Engineer: The target is a PH domain-containing protein from Chloroflexota, possibly a single domain of it: MNIVTRTTRASTLETLNENLKSAMRTHATTYGLGDSETSILMCCETISISRKHRLFGGIKTTLSAVYVTPKWLVWADSTGPRDASAGSAQLRHIDIRDYRTTASYAISPDQGLNITGRYTDRNRTGMTFIVLSSEPDGIKFRQILKEALGKAAK

The starting minibinder is: MISKERILEILRDLLFGLKMNDKFFKKKDQIMEGLKRLKKKNKFSDEVKNSFDSVIEAIDKSDKEGLEKALQYLIEVMEKE

Predicted starting complex, target first:
Amino acid sequence: MNIVTRTTRASTLETLNENLKSAMRTHATTYGLGDSETSILMCCETISISRKHRLFGGIKTTLSAVYVTPKWLVWADSTGPRDASAGSAQLRHIDIRDYRTTASYAISPDQGLNITGRYTDRNRTGMTFIVLSSEPDGIKFRQILKEALGKAAK
Amino acid sequence: MISKERILEILRDLLFGLKMNDKFFKKKDQIMEGLKRLKKKNKFSDEVKNSFDSVIEAIDKSDKEGLEKALQYLIEVMEKE
């Protein structure tokens, strides 16, 4: 059985892991997110620590981040020791569902959000998963995101 | 004990995620383990058990096209039982 610990903390774009920050900034420039970085309502960083059952399996650490503005949701995930990828979407183009409400949770439990809709780097509908723990900062982020989604929907 | 209808909901949600979720295979070890538990804890026919094994194998190989076919077949076999 894999043991996964996820720790979500409120953060700022300036204090994020450098690879995540760089990926988010590069993404924002590439896709024209405007002044998204100056209007952040909340930013979170999540550290995920997993231990495999394999005899040689060590501890794997994965970092991820997400921030929300009145218009945008922006996320990033580490993809290697010095590498990360980022994505984004306009809030009015997406729907958010807590993963715990999905049928798949029963066999693959996890903490986070499914984001369905149109992303800035694609012209078709897709879905992605954002890791976000149930700790106080993760709960606060969900509340801020829900409010922002409601305002963006008109 | 999980009902047939609940198992079908899980399988259909997995199929939806496979088609739509760009991070589906990042959870492949967890999904494989969950499907193995589901197979072990329920009384399934040999045909259903073999179909579960085909799904698990396709997940292990990260074979999206094969997995889609295997999941659809398992759902069809489950619906008939």
């Amino acid at each position: 059985m894999n043991i996964v610990t996820r720790t979500t903390r409120a953060s700022t774009l300036e204090t994020l892991n450098e690879n995540l920050k760089s990926a988010m900034r590069t993404h924002a420039t590439t896709y024209g997110l405007g002044d998204s970085e100056t209007s952040i309502l909340m930013c979170c960083e999540t550290i995920s620590i997993s231990r495999k059952h394999r005899l040689f399996g060590g501890i794997k650490t994965t970092l991820s981040a997400v921030y929300v503005t009145p218009k945008w949701l922006v996320w990033a995930d580490s993809t290697g020791p010095r590498d990360a990828s980022a994505g984004s979407a306009q809030l009015r183009h997406i729907d958010i569902r807590d993963y715990r409400t999905t049928a798949s949770y029963a066999i693959s439990p996890d903490q986070g959000l499914n984001i369905t809709g149109r992303y800035t780097d694609r012209n078709r509908t897709g879905m992605t998963f954002i890791v976000l723990s149930s700790e106080p900062d993760g709960i606060k982020f969900r509340q801020i995101l829900k409010e922002a989604l409601g305002k963006a929907a008109k | 004990m999980i009902s047939k209808e609940r198992i079908l909901e899980i399988l259909r949600d997995l199929l939806f995620g496979l088609k739509m979720n760009d991070k589906f295979f990042k959870k492949k070890d967890q999904i494989m383990e969950g499907l193995k538990r589901l197979k072990k804890k329920n009384k399934f026919s040999d045909e259903v058990k073999n179909s579960f094994d085909s799904v698990i194998e396709a997940i292990d190989k990260s074979d999206k096209e094969g997995l889609e076919k295997a999941l659809q077949y398992l759902i069809e076999v489950m619906e008939k039982e």

Analyst: All structures and effects discussed here are model predictions, untested by experiment.

Engineer: What do the binder replacements R6D, L14V, E33D and L35S do?

Analyst: They are predicted to be strongly deleterious, and the candidate cannot be placed reliably. Binder Leu14 in helix 1 and Leu35 in helix 2 originally rest against target Ile107. Shrinking both may remove hydrophobic cover from that residue.

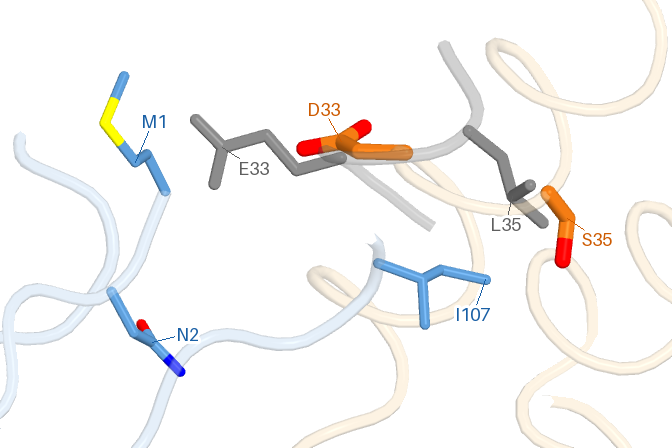
E33D and L35S near target Met1, Asn2 and Ile107, with old side chains gray, new ones orange and target residues blue. Throughout, dashed lines are the polar contacts of just the one model drawn; the text follows the consensus of the predictions, so the two can differ.

Engineer: And L14T, D22S and K27L?

Analyst: Predicted binding is much weaker, with no dependable pose. Binder Asp22, in a loop, and Lys27, in helix 2, originally form salt bridges with target Arg122 and Asp110, respectively. Neutral side chains cannot preserve those pairs.

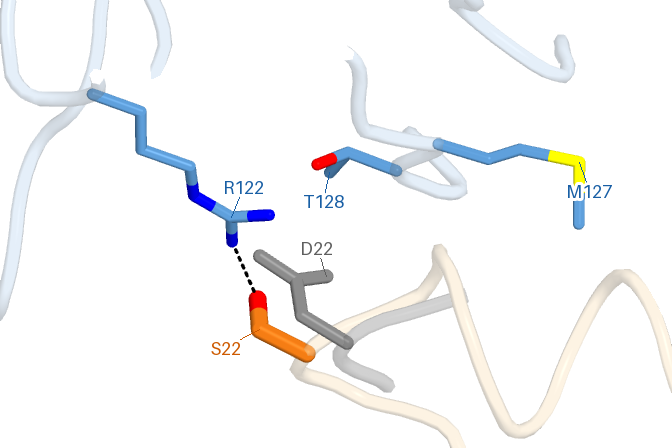
D22S with target Arg122, Met127 and Thr128.

Engineer: What about R6K, L14R, L35K and R37H?

Analyst: These are expected to reduce affinity sharply, leaving the placement uncertain. Charges replace both leucines beside target Ile107, probably a poor match for its hydrocarbon side chain. The binder also gives up Arg37, in helix 2, which hydrogen-bonds to that residue's backbone.

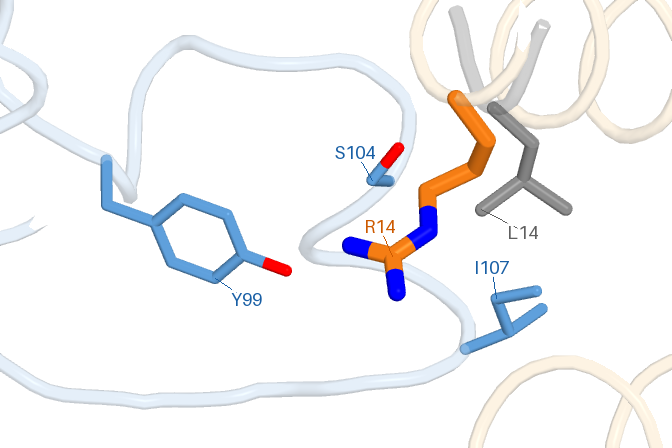
L14R, overlaid on the earlier design's pose, with target Tyr99, Ser104 and Ile107.

Engineer: How do R6Y, E9D and L35F fare?

Analyst: They are expected to hurt. Binder Tyr6, in helix 1, meets target Ala106 more fully than arginine does, and Phe35 still covers target Ile107. However, binder Asp22 and Lys23 lose hydrogen bonds to the target's Met127–Phe129 strand, so the loop may have shifted.

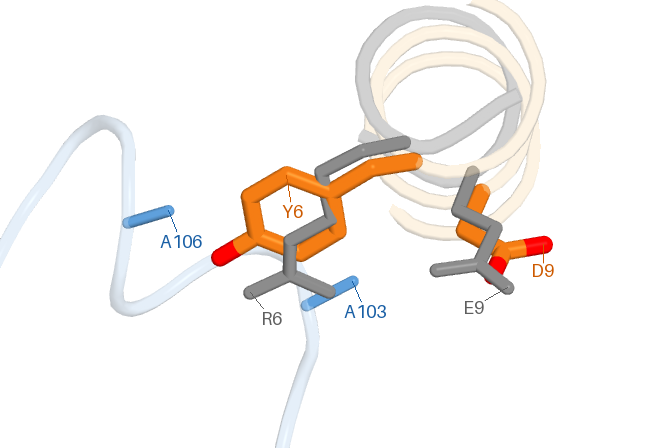
R6Y and E9D with target Ala103 and Ala106.

Engineer: Suppose we make R6I, L14S, K27E and Q30Y?

Analyst: The set is predicted to be highly deleterious, and no reliable complex emerges. K27E puts a negative charge where lysine pairs with target Asp110, suggesting repulsion. Q30Y, in helix 2, replaces a hydrogen-bond partner of target Ser108.

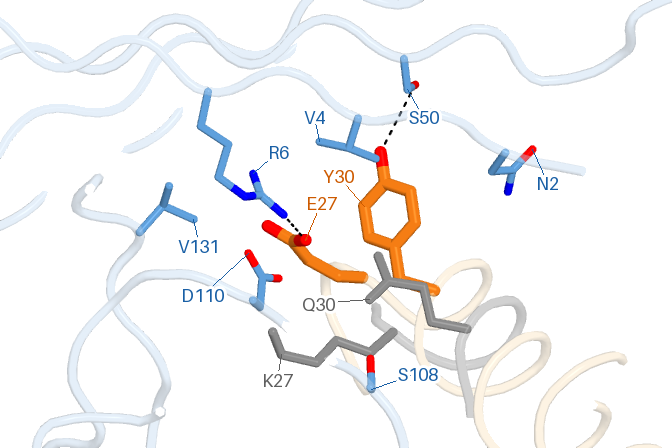
Q30Y and K27E with target residues including Arg6, Ser108 and Asp110.

Engineer: What happens with K23R, G34N and R37Y?

Analyst: Predicted binding is far weaker, without a settled pose. Arginine retains the charge that binder Lys23 offers target Asp77. The trouble may instead be crowding at position 34, which grazes target Ile107 from helix 2, or losing Arg37.

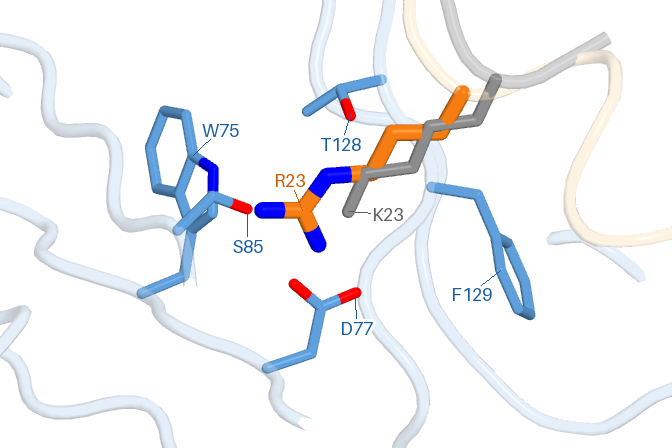
K23R with target Trp75, Asp77 and Phe129.

Engineer: And E9R, F16L and R37A?

Analyst: They are expected to hurt considerably. In helix 1, Leu16 only brushes target Met127, where phenylalanine offers a broad hydrophobic face. Ala37 cannot supply arginine's hydrogen bond to target Ile107, and binder Asp22 loses its backbone bond to Met127.

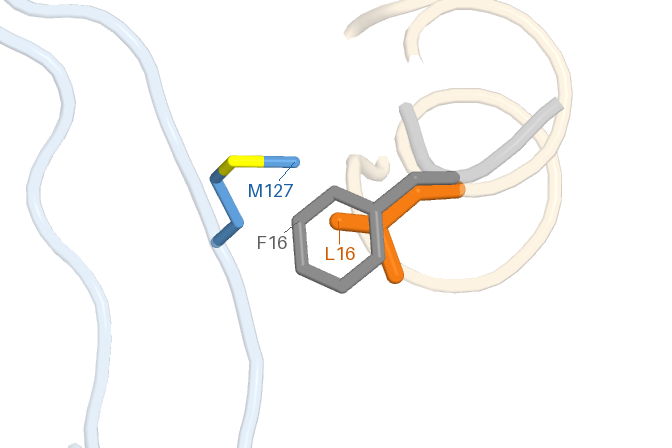
F16L with target Met127.

Engineer: What about R12K, D13E, I31L and E33D?

Analyst: This combination is predicted to be beneficial and becomes the working design. In helix 1, Glu13 keeps aspartate's hydrogen bonds to target Ser104, while also contacting Thr102 and bonding to the backbone of Ala103. Its extra reach may help, though no candidate isolates it.

Binder Lys12 makes no lasting target contact, Leu31 remains marginal, and Asp33 draws back from target Met1. The loop's hydrogen bonds from Asp22 and Lys23 to the target strand disappear, so they seem dispensable.

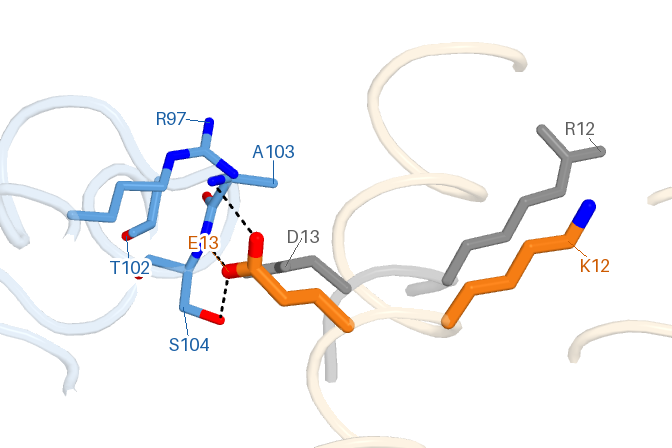
D13E and R12K with target Arg97, Thr102, Ala103 and Ser104.

Engineer: Starting from that design, what do G17L, M20W and D29Y do?

Analyst: They are expected to reduce affinity greatly. In helix 1, Leu17 gains contact with target Met127, and Trp20 keeps methionine's contacts. Tyr29, in helix 2, loses a light touch on target Asn2 and Lys52. These changes hardly explain so large a decline.

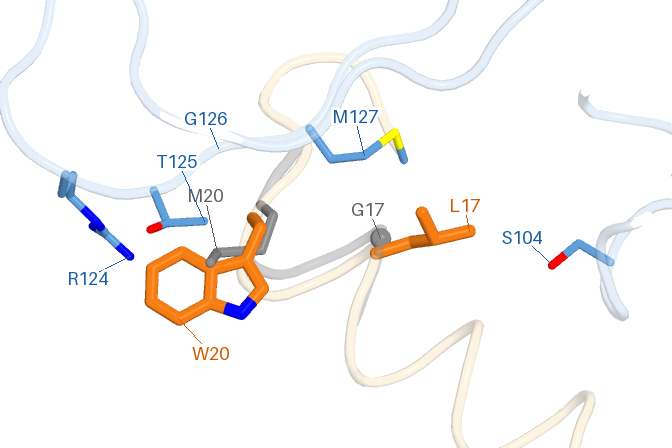
M20W and G17L with target Ser104 and Arg124 through Met127.

Engineer: And E9D, G17N and N42D?

Analyst: Predicted binding is again much weaker. Binder Asn17 meets target Met127 while Phe16 loses it, suggesting that a side chain in place of glycine displaces the ring. The shorter Asp9 retreats from target Ala103, and loop position 42 stays off the interface.

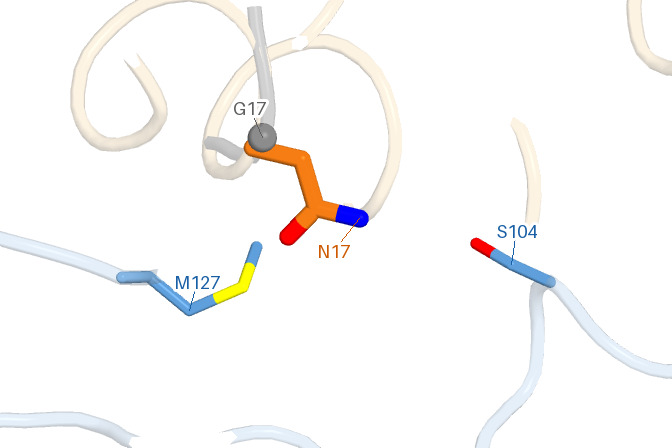
G17N with target Ser104 and Met127.

Engineer: How about K27R, F52I and M78I?

Analyst: These are expected to enhance affinity, and they join the working design. Like lysine, binder Arg27 pairs with target Asp110 and lies against Phe129; its flat, charged tip may suit both. Binder Asp33 gains a hydrogen bond to target Asn2. Ile52 and Ile78, in helices 3 and 4, have no persistent target contact but could contribute through the fold.

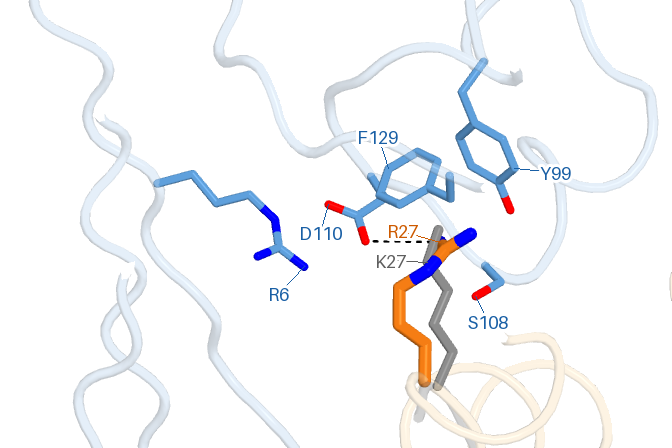
K27R with target Tyr99, Asp110 and Phe129.

Engineer: What follows from L11F, F24M and S51A?

Analyst: They are predicted to be strongly deleterious. These positions, in helices 1, 2 and 3, make no sustained target contact before or after. Binder Leu14 and Leu38 actually gain contact with target Ile107, so the interface offers no explanation; altered internal packing is possible.

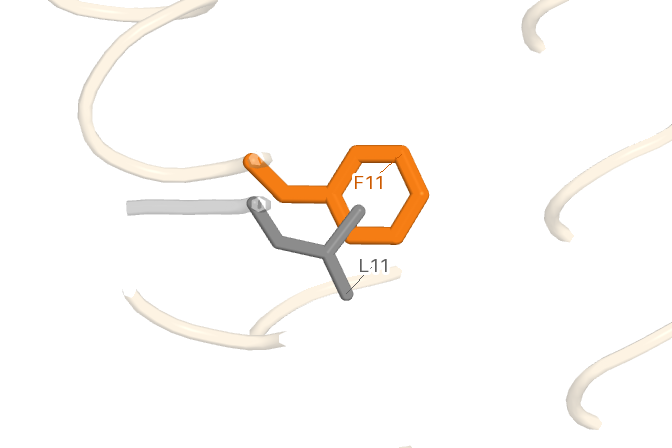
L11F, with no target residue near enough to draw.

Engineer: And R6V, E13Q, N21L and D33Y?

Analyst: Expected affinity falls steeply, and the pose becomes unreliable. Glutamine removes the charge from binder Glu13, possibly weakening its hydrogen bonds around target Ser104. D33Y removes the carboxylate bonded to target Asn2, and N21L alters a loop residue touching target Met127.

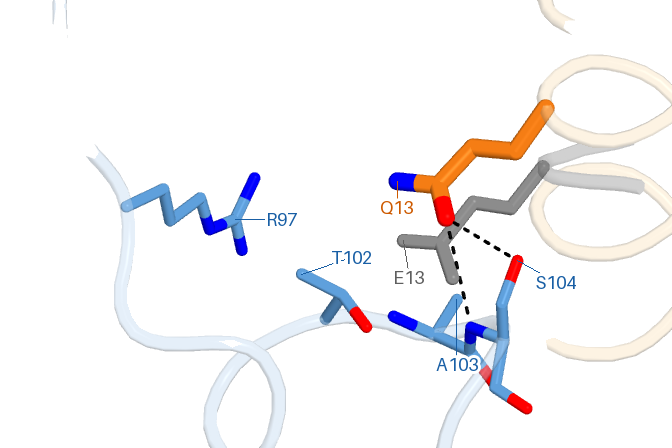
E13Q with target Arg97, Thr102, Ala103 and Ser104.

Engineer: What about L14E, M20E and K23E?

Analyst: They are expected to hurt badly. Binder Glu14 gains a hydrogen bond to target Ser104, and Glu20 a salt bridge with target Arg124. But Glu23, despite bonding to target Thr128, faces target Asp77 with like charge instead of lysine's attraction. That repulsion and the lost hydrophobic side chains may outweigh the gains.

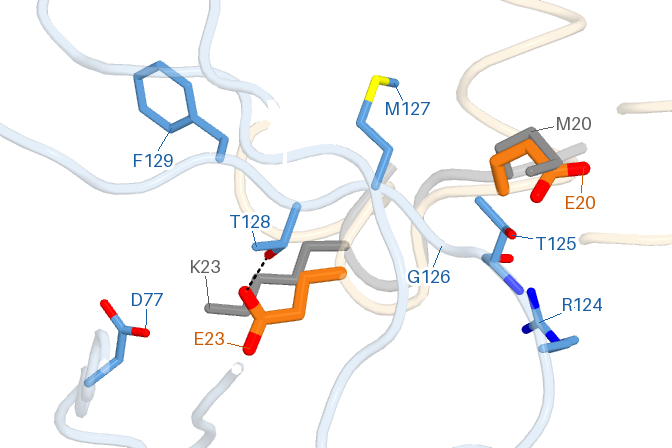
M20E and K23E with target Asp77, Arg124, Met127 and Thr128.

Engineer: Suppose we make E13I, L14R and D29Q?

Analyst: Predicted binding is far weaker, with no trustworthy placement. Isoleucine's side chain cannot make Glu13's hydrogen bonds, and arginine again brings charge near target Ile107. Glutamine cannot keep the salt bridge that binder Asp29 now forms with target Lys52.

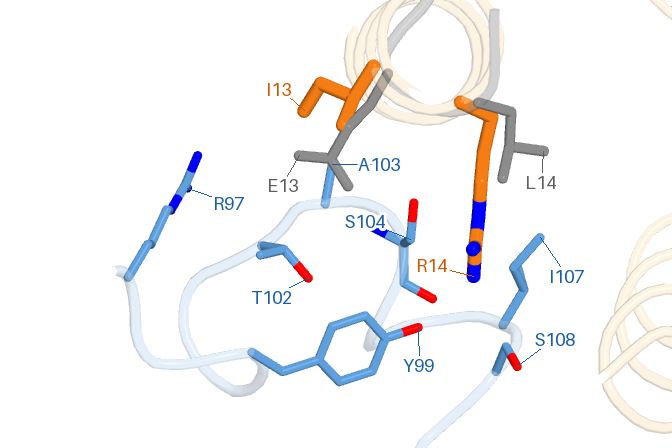
E13I and L14R, overlaid on the earlier design's pose, with target Ala103, Ser104 and Ile107.

Engineer: And E9D, D22E and R27W?

Analyst: The candidate is predicted to be deleterious. Binder Glu22 reaches target Arg122 for a salt bridge, but Trp27, while still against target Phe129, loses the pairing with Asp110. Asp9 again withdraws from target Ala103. The new charge pair apparently does not compensate.

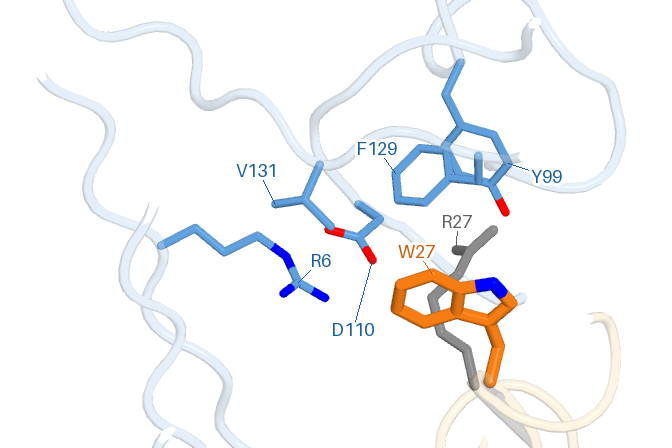
R27W with target Tyr99, Asp110 and Phe129.

Engineer: Which design comes out best overall?

Analyst: The working design carrying R12K, D13E, K27R, I31L, E33D, F52I and M78I. Its interface is confidently modelled, and its predicted binding is stronger than the starting design's: MISKERILEILKELLFGLKMNDKFFKRKDQLMDGLKRLKKKNKFSDEVKNSIDSVIEAIDKSDKEGLEKALQYLIEVIEKE

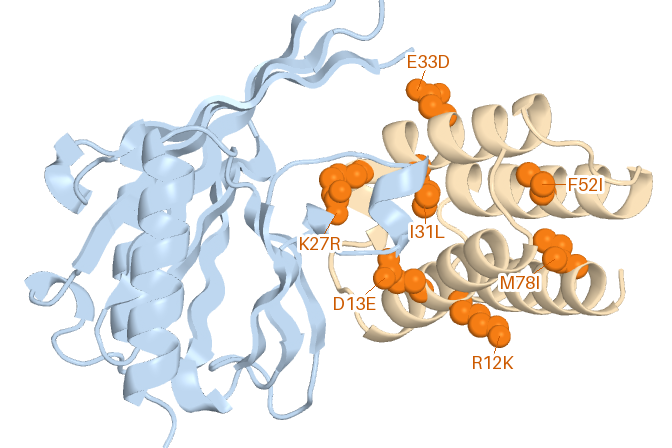
The final complex, with target pale blue, binder pale orange and side chains changed from the start as orange spheres.

Engineer: What does this target want from a binder?

Analyst: Replacements always come in groups, so individual preferences are inferences. The predictions favor hydrophobic side chains around target Ala103 and Ile107, from binder Ile10, Leu35 and nearby Leu14, with Arg37 bonding to the Ile107 backbone. They favor long acidic residues at binder positions 9 and 13, the latter hydrogen-bonding to target Ala103 and Ser104. At target Met127, they favor an aromatic at binder position 16, glycine at 17 and a backbone bond from Met20.

They also favor complementary partners: binder Lys23 for target Asp77, Arg27 for target Asp110 and Phe129, Asp29 for target Lys52, and Asp33 for target Asn2. They disfavor small or charged replacements of the leucines near target Ile107, acids facing the target's aspartates, and added bulk at binder position 17.